Student: A lone tyrosine stands out among the mostly aliphatic side chains of this helical site. The target is a phasin domain-containing protein from Leptospiraceae, with the sequence: MKMEQQVKDGLNFILGAVNTAKVEAEKAFSTINTEFQNLAAKGAQDQSEVSVNLRKYVQEGLSQVETIIGKANTVVADAKAKVATVTSKA

The starting design is an 81-residue minibinder: SDEEEFMELMGELFALFKELSDPASLATFSPERTVRRLRSVRDRAKALSPPFRRFVELIIDITTYLAAVRALEVAVKAADN

Folding the sequences together gives this model.
């Protein structure tokens, strides 16, 4: 009982932090896509191996980031439902 | 160089990304270790020129979300038990 209440309080705190972090992550991803497109356009003139590898590395990473953000959003949605169930059964 | 250090920091962040998204690593998740790794990357990024530093900081914000989601996963799993 007392342990369950501490767990409920912790879940609500963590969920609040997750919601804040989600907003910041989505803003950061939007910013990164814009800035990467600008950086790639400028860097297209630079044919050095480092510049070419940098662009490829970042592009591949951002594709994975987008996919992983989507998965994380699904996890958060499922968790919100569980937290609501746990916290409503006081 | 800026480019080489940038790629090293991005590599560390992408490795952390994969770890935080991998179901197999859920049981070994350590919030303290994760925060320490992110802080290390942020500190090292201070030496980068502004465009590279800004990019690393934005990826850190996204990685922070994944860490928070992992902490939520652990907390929800504990509440189910």
């Amino acid at each position: 009982m007392k342990m369950e209440q501490q767990v409920k309080d912790g879940l609500n705190f963590i969920l609040g932090a997750v919601n804040t972090a989600k907003v910041e992550a989505e803003k950061a991803f939007s910013t990164i896509n814009t800035e990467f497109q600008n950086l790639a356009a400028k860097g297209a003139q630079d044919q050095s191996e480092v510049s070419v590898n940098l662009r490829k590395y970042v592009q591949e990473g951002l594709s994975q980031v987008e996919t992983i953000i989507g998965k994380a959003n699904t996890v958060v949605a499922d968790a919100k439902a569980k937290v609501a169930t746990v916290t409503s059964k006081a | 160089s800026d480019e080489e250090e940038f790629m090293e920091l991005m590599g560390e962040l992408f490795a952390l990304f994969k770890e935080l998204s991998d179901p197999a690593s859920l049981a070994t998740f350590s919030p303290e270790r994760t925060v320490r790794r992110l802080r290390s990357v942020r500190d090292r990024a201070k030496a980068l020129s502004p465009p590279f530093r800004r990019f690393v900081e934005l990826i850190i914000d996204i990685t922070t979300y994944l860490a928070a989601v992992r902490a939520l996963e652990v907390a929800v799993k504990a509440a189910d038990n």

How do the two fit together?

Tutor: That tyrosine is the target's Tyr57. The binder's first helix meets it with Met7, Met10 and Phe14, plus a backbone hydrogen bond from Gly11, while its third helix lies along a long, largely nonpolar surface. Every structure and binding verdict here comes from computation rather than experiment. Each mutant is built on the best design so far, the incumbent, and compared with it.

Student: Is the F17Q mutant predicted to bind less well than the starting design?

Tutor: Yes, less well. In helix 1, the binder's Phe17 rests against target Val65 and Ile68. With polar glutamine there, the binder cannot be placed reliably, so the cause is unclear. Phenylalanine stays.

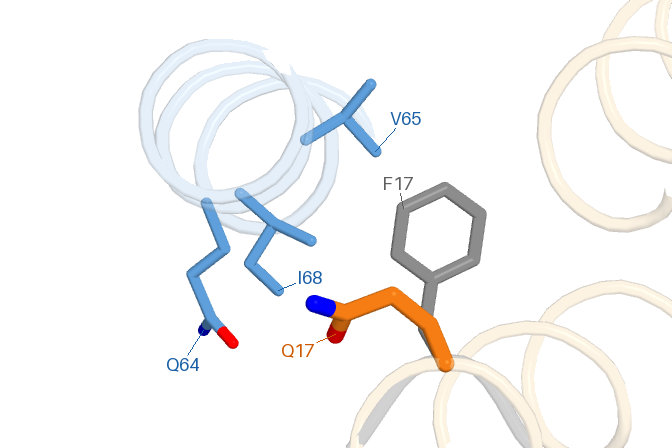
F17Q is overlaid on the earlier pose, with the old side chain gray, the new one orange, and target Gln64, Val65 and Ile68 blue. Dashes in these pictures mark polar contacts in a single prediction; the discussion ignores those that don't recur across predictions.

Student: Would V69F make any difference to predicted binding?

Tutor: Yes, it becomes far weaker. The binder's Val69, in helix 3, nestles among target Ala72, Val75 and Val76. The mutant has no dependable modelled arrangement, but a phenyl ring is probably too large for a space that suits valine.

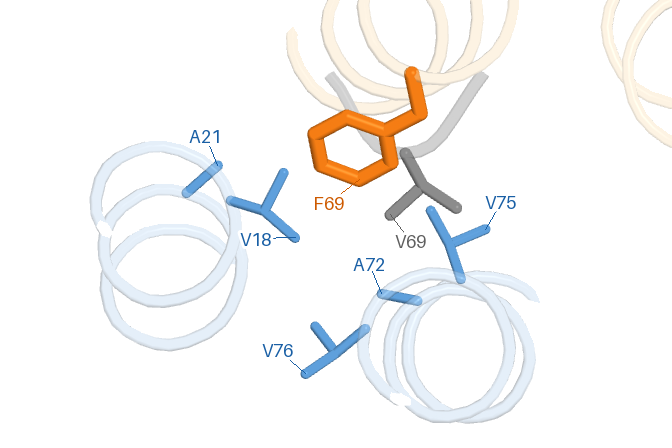
V69F is shown with target Val18, Ala21, Ala72, Val75 and Val76.

Student: Will L72F let the binder engage the target more strongly in the model?

Tutor: No, far less strongly. Further along helix 3, Leu72 contacts target Ile14, Leu15, Val18 and Ala79. Where phenylalanine would sit is uncertain. Both side chains are hydrophobic, so size or shape is the likely problem.

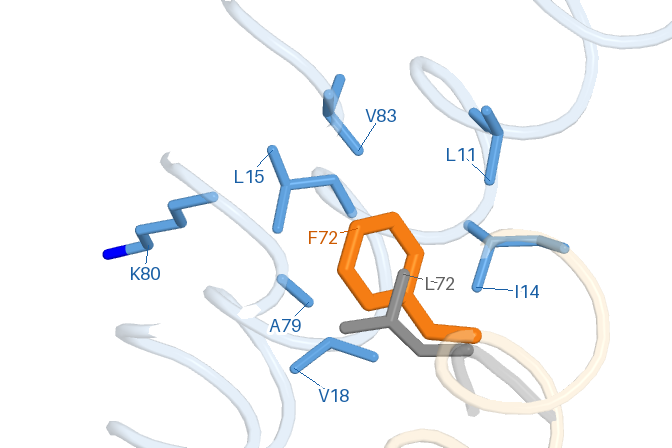
L72F is overlaid on the earlier pose beside target Leu11, Ile14, Leu15, Val18, Ala79, Lys80 and Val83.

Student: How do the predictions tag A68L: better, worse or tie?

Tutor: Better. Ala68 in the binder's third helix touches target Val18, and leucine reaches Ala17 as well. Burying more nonpolar surface plausibly helps, even though binder Asp80 loses its salt bridge to target Lys82. This mutant becomes the incumbent.

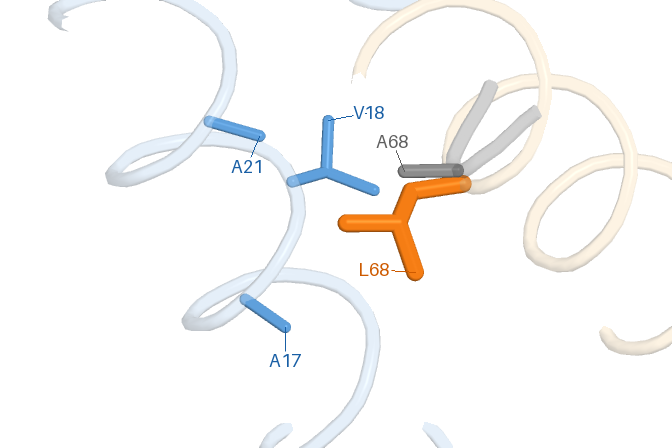
A68L is shown with target Ala17, Val18 and Ala21.

Student: Is the D80E mutant expected to bind less well than this incumbent?

Tutor: No, it is predicted to bind better. Asp80, at the end of helix 3, now has no steady partner, whereas glutamate forms a salt bridge with target Lys82. Its extra methylene probably brings the same charge within easier reach. The change is kept.

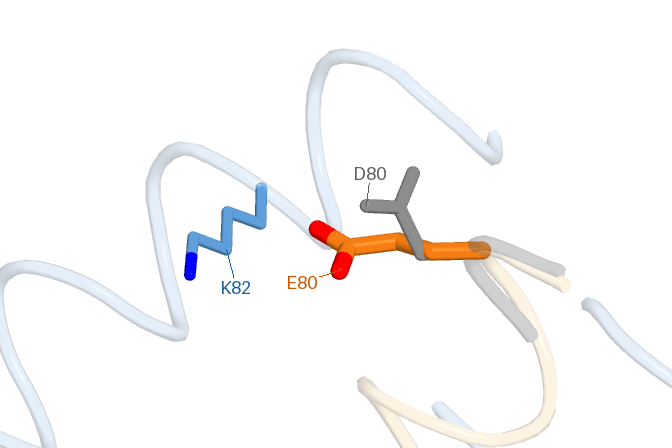
D80E is shown with target Lys82.

Student: Would K18R leave the modelled binding any different?

Tutor: Yes, far weaker. Lys18 in helix 1 makes no lasting contact with the target, and the arginine mutant yields no trustworthy complex. The contacts do not explain this result.

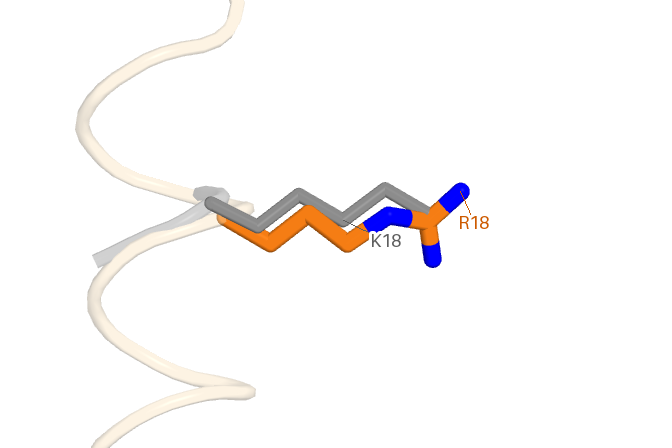
K18R is overlaid on the earlier pose, with no target residue close enough to draw.

Student: Will I59Y strengthen the predicted binding?

Tutor: No, it weakens it greatly. Ile59 in helix 3 lies against target Ile32, and the mutant's placement is unresolved. Tyrosine may bring too much bulk, along with a hydroxyl that is costly to bury without a partner.

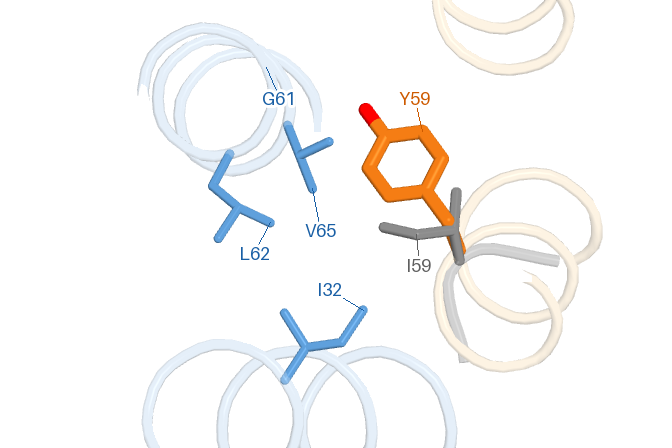
I59Y is overlaid on the earlier pose beside target Ile32, Gly61, Leu62 and Val65.

Student: Is F17K computed to be better, worse or a tie?

Tutor: Worse, by a wide margin. The ring that meets target Val65 and Ile68 is gone, and no reliable arrangement emerges with lysine. A positive charge may be poorly tolerated beside those nonpolar residues.

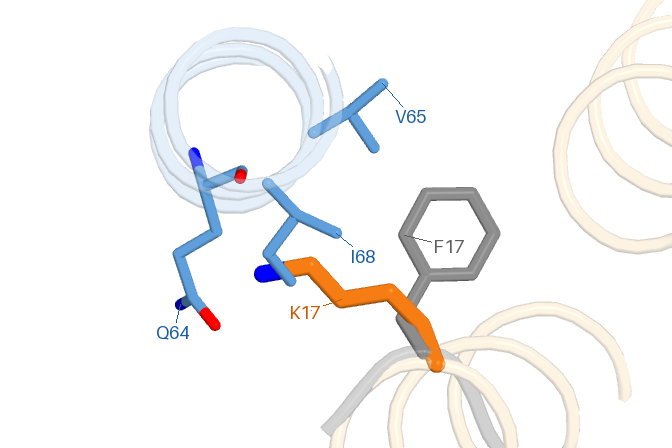
F17K is overlaid on the earlier pose beside target Gln64, Val65 and Ile68.

Student: Does the L58K mutant bind less well than the incumbent in the predictions?

Tutor: No, it comes out better. Leu58 in helix 3 contacts target Ala28, Thr31 and Ile32. Lysine retains Ala28 and Ile32, perhaps using its hydrocarbon stem while its charged tip stays in water. Binder Arg54 also loses a salt bridge to target Glu35, so the contacts do not account for the gain. L58K joins A68L and D80E.

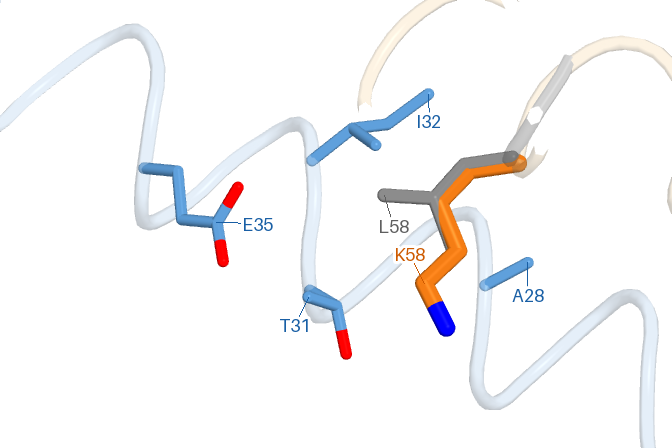
L58K is shown with target Ala28, Thr31, Ile32 and Glu35.

Student: Would E73K alter how strongly the binder is expected to hold the target?

Tutor: Yes, the predicted hold is far weaker. Glu73 in helix 3 leans on target Val75. Lysine only grazes that valine, and binder Leu68 loses its contact with target Ala17. Reversing the charge may unsettle this stretch of helix.

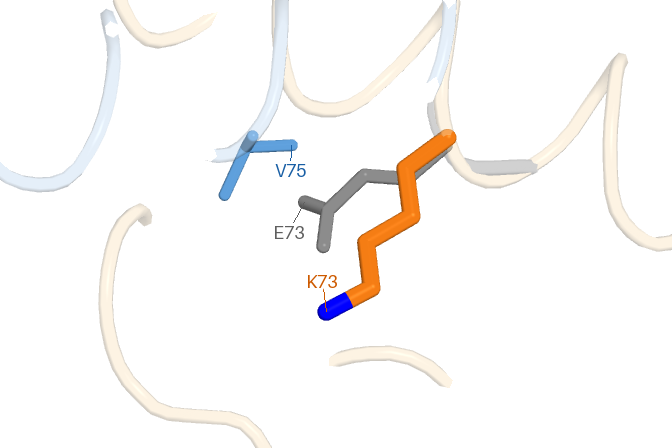
E73K is shown with target Val75.

Student: Will E80D give stronger engagement in the model?

Tutor: No, weaker. The binder's Glu80 lies against target Lys82, while aspartate merely brushes Val86. The hydrogen bond from binder Gly11 to target Tyr57 also goes, as does the contact between binder Phe14 and target Val65. Again, the longer acid seems to have the more useful reach.

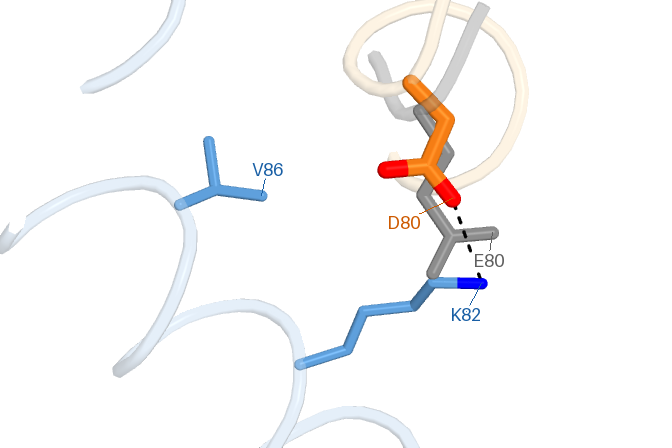
E80D is shown with target Lys82 and Val86.

Student: On the present incumbent, what is the predicted tag for K18R: better, worse or tie?

Tutor: Tie. Neither side chain holds a steady target contact, and lysine stays. The same change fares much worse before L58K is added, which suggests that its effect depends on the surrounding sequence.

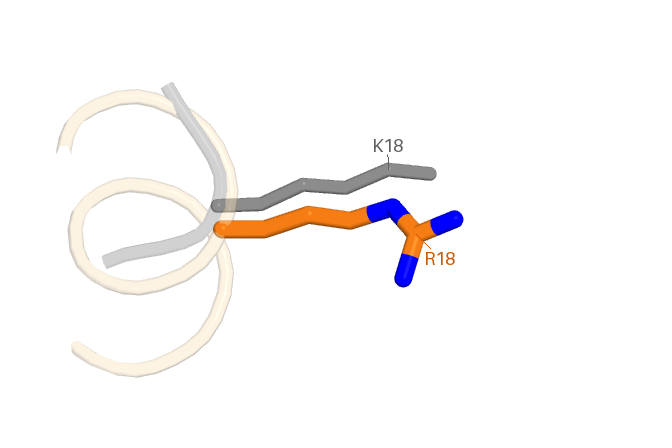
K18R is shown with no target residue close enough to draw.

Student: Is the Y65T mutant predicted to bind less well?

Tutor: Yes, far less well. The binder's Tyr65, in helix 3, spans target Ala21, Lys22, Ala25, Ala72 and Val76, and hydrogen-bonds to Asn73. The mutant cannot be positioned with confidence. Small alanines leave room for a ring, and threonine is presumably too short to fill that hollow or reach the asparagine.

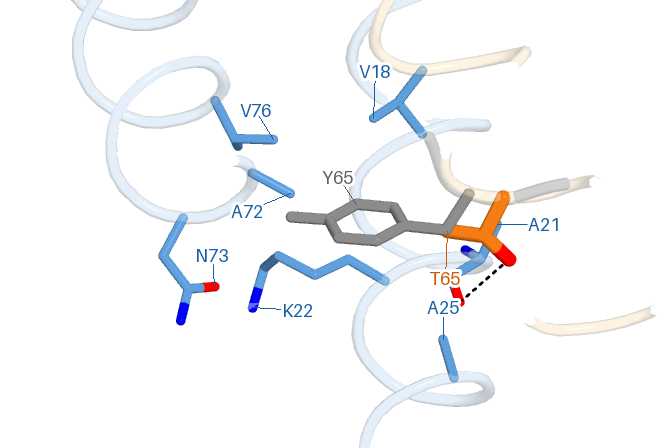
Y65T is shown with target Val18, Ala21, Lys22, Ala25, Ala72, Asn73 and Val76.

Student: Would E73S shift the computed binding at all?

Tutor: Yes, it is weaker. Serine, like lysine, keeps only a trace of glutamate's contact with target Val75. Losing that contact or the negative charge may hurt both mutants, with lysine's positive charge possibly explaining its larger drop.

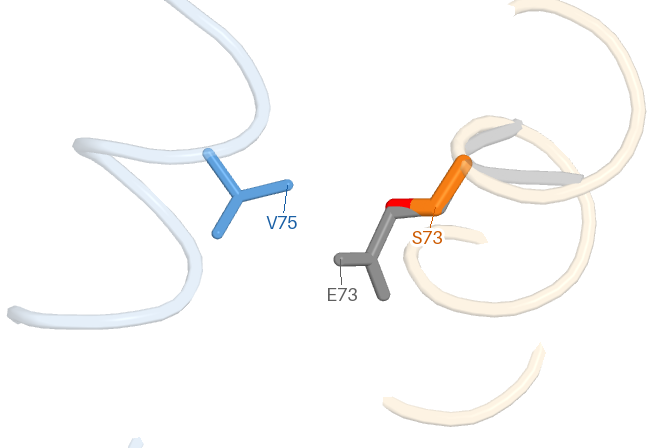
E73S is shown with target Val75.

Student: Will F55D let the binder grip more strongly in the predictions?

Tutor: No, far less strongly. In the incumbent, Phe55 of helix 3 sits among target Ile32, Val58 and Leu62. The aspartate mutant's fit is undetermined, but a short, charged group would likely leave a gap and give up water with nothing to compensate.

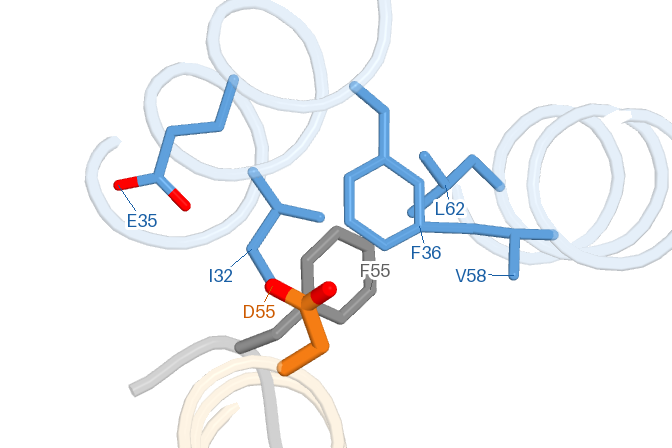
F55D is shown with target Ile32, Glu35, Phe36, Val58 and Leu62.

Student: Does the model rate L72W better, worse or tied?

Tutor: Much worse. The binder's Leu72 here touches target Ile14, Val18 and Ala79, and tryptophan gives no credible placement. Together with the phenylalanine result, this suggests a space that accepts leucine but not a large, rigid ring.

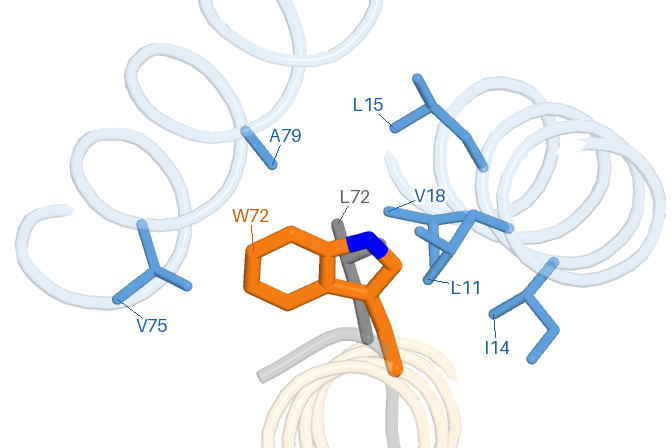
L72W is shown with target Leu11, Ile14, Leu15, Val18, Val75 and Ala79.

Student: Is F17Q, made on the current incumbent, expected to bind less well?

Tutor: No, it is predicted to bind better, and it is carried forward. Phenylalanine rests against target Val65 and Ile68 while glutamine hardly reaches them, so the contacts offer no explanation. The same change hurts the starting design. A68L, D80E and L58K distinguish the two backgrounds, and none can be singled out as the cause of the reversal.

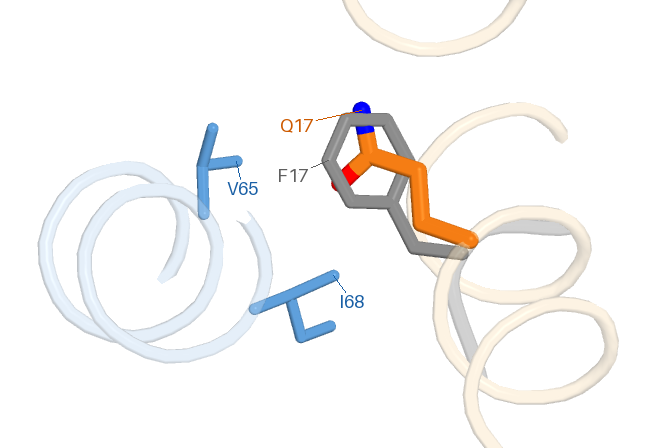
F17Q is shown with target Val65 and Ile68.

Student: Would Q17I leave predicted binding any different?

Tutor: No, essentially the same. Isoleucine restores contact with target Val65 and Ile68, and binder Lys18 gains a hydrogen bond to target Gln64. However, binder Met7 loses its backbone hydrogen bond to target Tyr57, and binder Glu80 its salt bridge to Lys82. These effects may cancel. Glutamine stays.

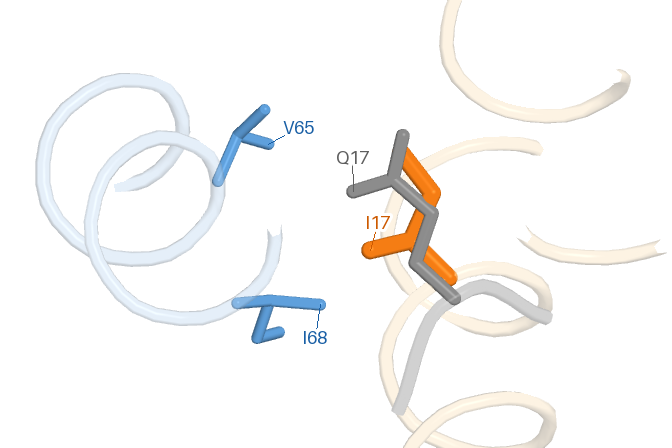
Q17I is shown with target Val65 and Ile68.

Student: Will D61I make the modelled binding stronger?

Tutor: No, about as strong. Asp61 in helix 3 skims target Ala25 and Ala28, while isoleucine settles against Glu24 and Ala28. The closer contact brings no clear benefit, perhaps because it lies at the rim of the interface. Aspartate stays.

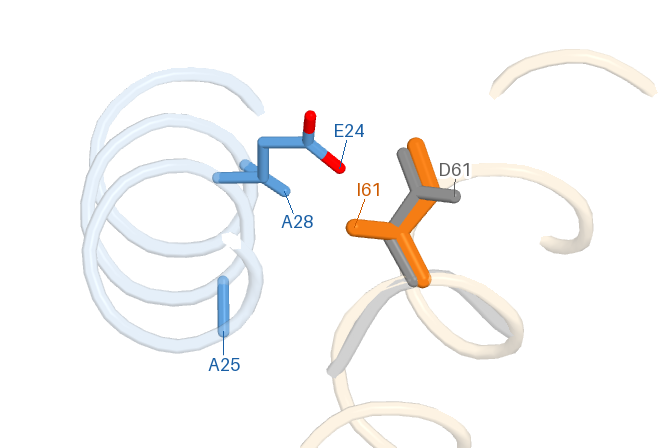
D61I is shown with target Glu24, Ala25 and Ala28.

Student: Which design is best overall?

Tutor: The one carrying F17Q, L58K, A68L and D80E. It is predicted to bind far better than the start, and its interface is modelled with confidence. Its sequence is: SDEEEFMELMGELFALQKELSDPASLATFSPERTVRRLRSVRDRAKALSPPFRRFVEKIIDITTYLALVRALEVAVKAAEN

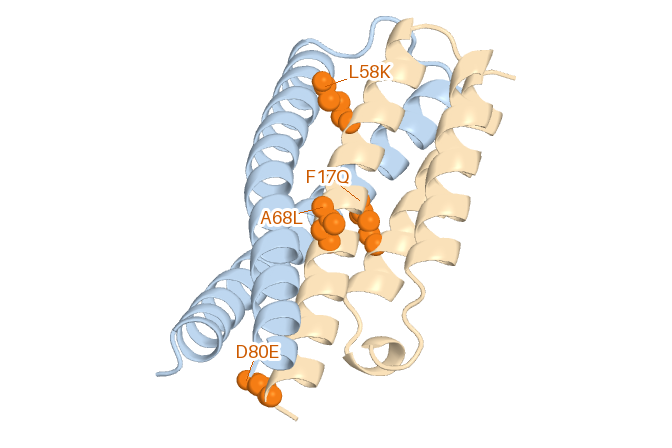
The whole final complex has the target in pale blue, the binder in pale orange, and side chains that differ from the start as orange spheres.

Student: So what does this target want from a binder?

Tutor: The predictions favor well-sized hydrophobic side chains along the binder's third helix. Aromatic rings suit Phe55, near target Ile32 and Val58, and Tyr65, which covers the alanine-rich hollow and bonds to target Asn73. Branched aliphatic residues suit binder Ile59, Leu68, Val69 and Leu72. The binder's Ile62 and its first-helix residues around target Tyr57 also contribute modelled contacts, though no mutant tests them.

Among the binder's polar residues, the predictions favor glutamate at 73, glutamate at 80 to reach target Lys82, and lysine at 58. Glutamine at 17 is favored over phenylalanine once the other changes are present, and isoleucine does about as well. They argue against rings at binder positions 59, 69 and 72, small polar replacements at 55 and 65, serine at 73, and lysine at 17 or 73.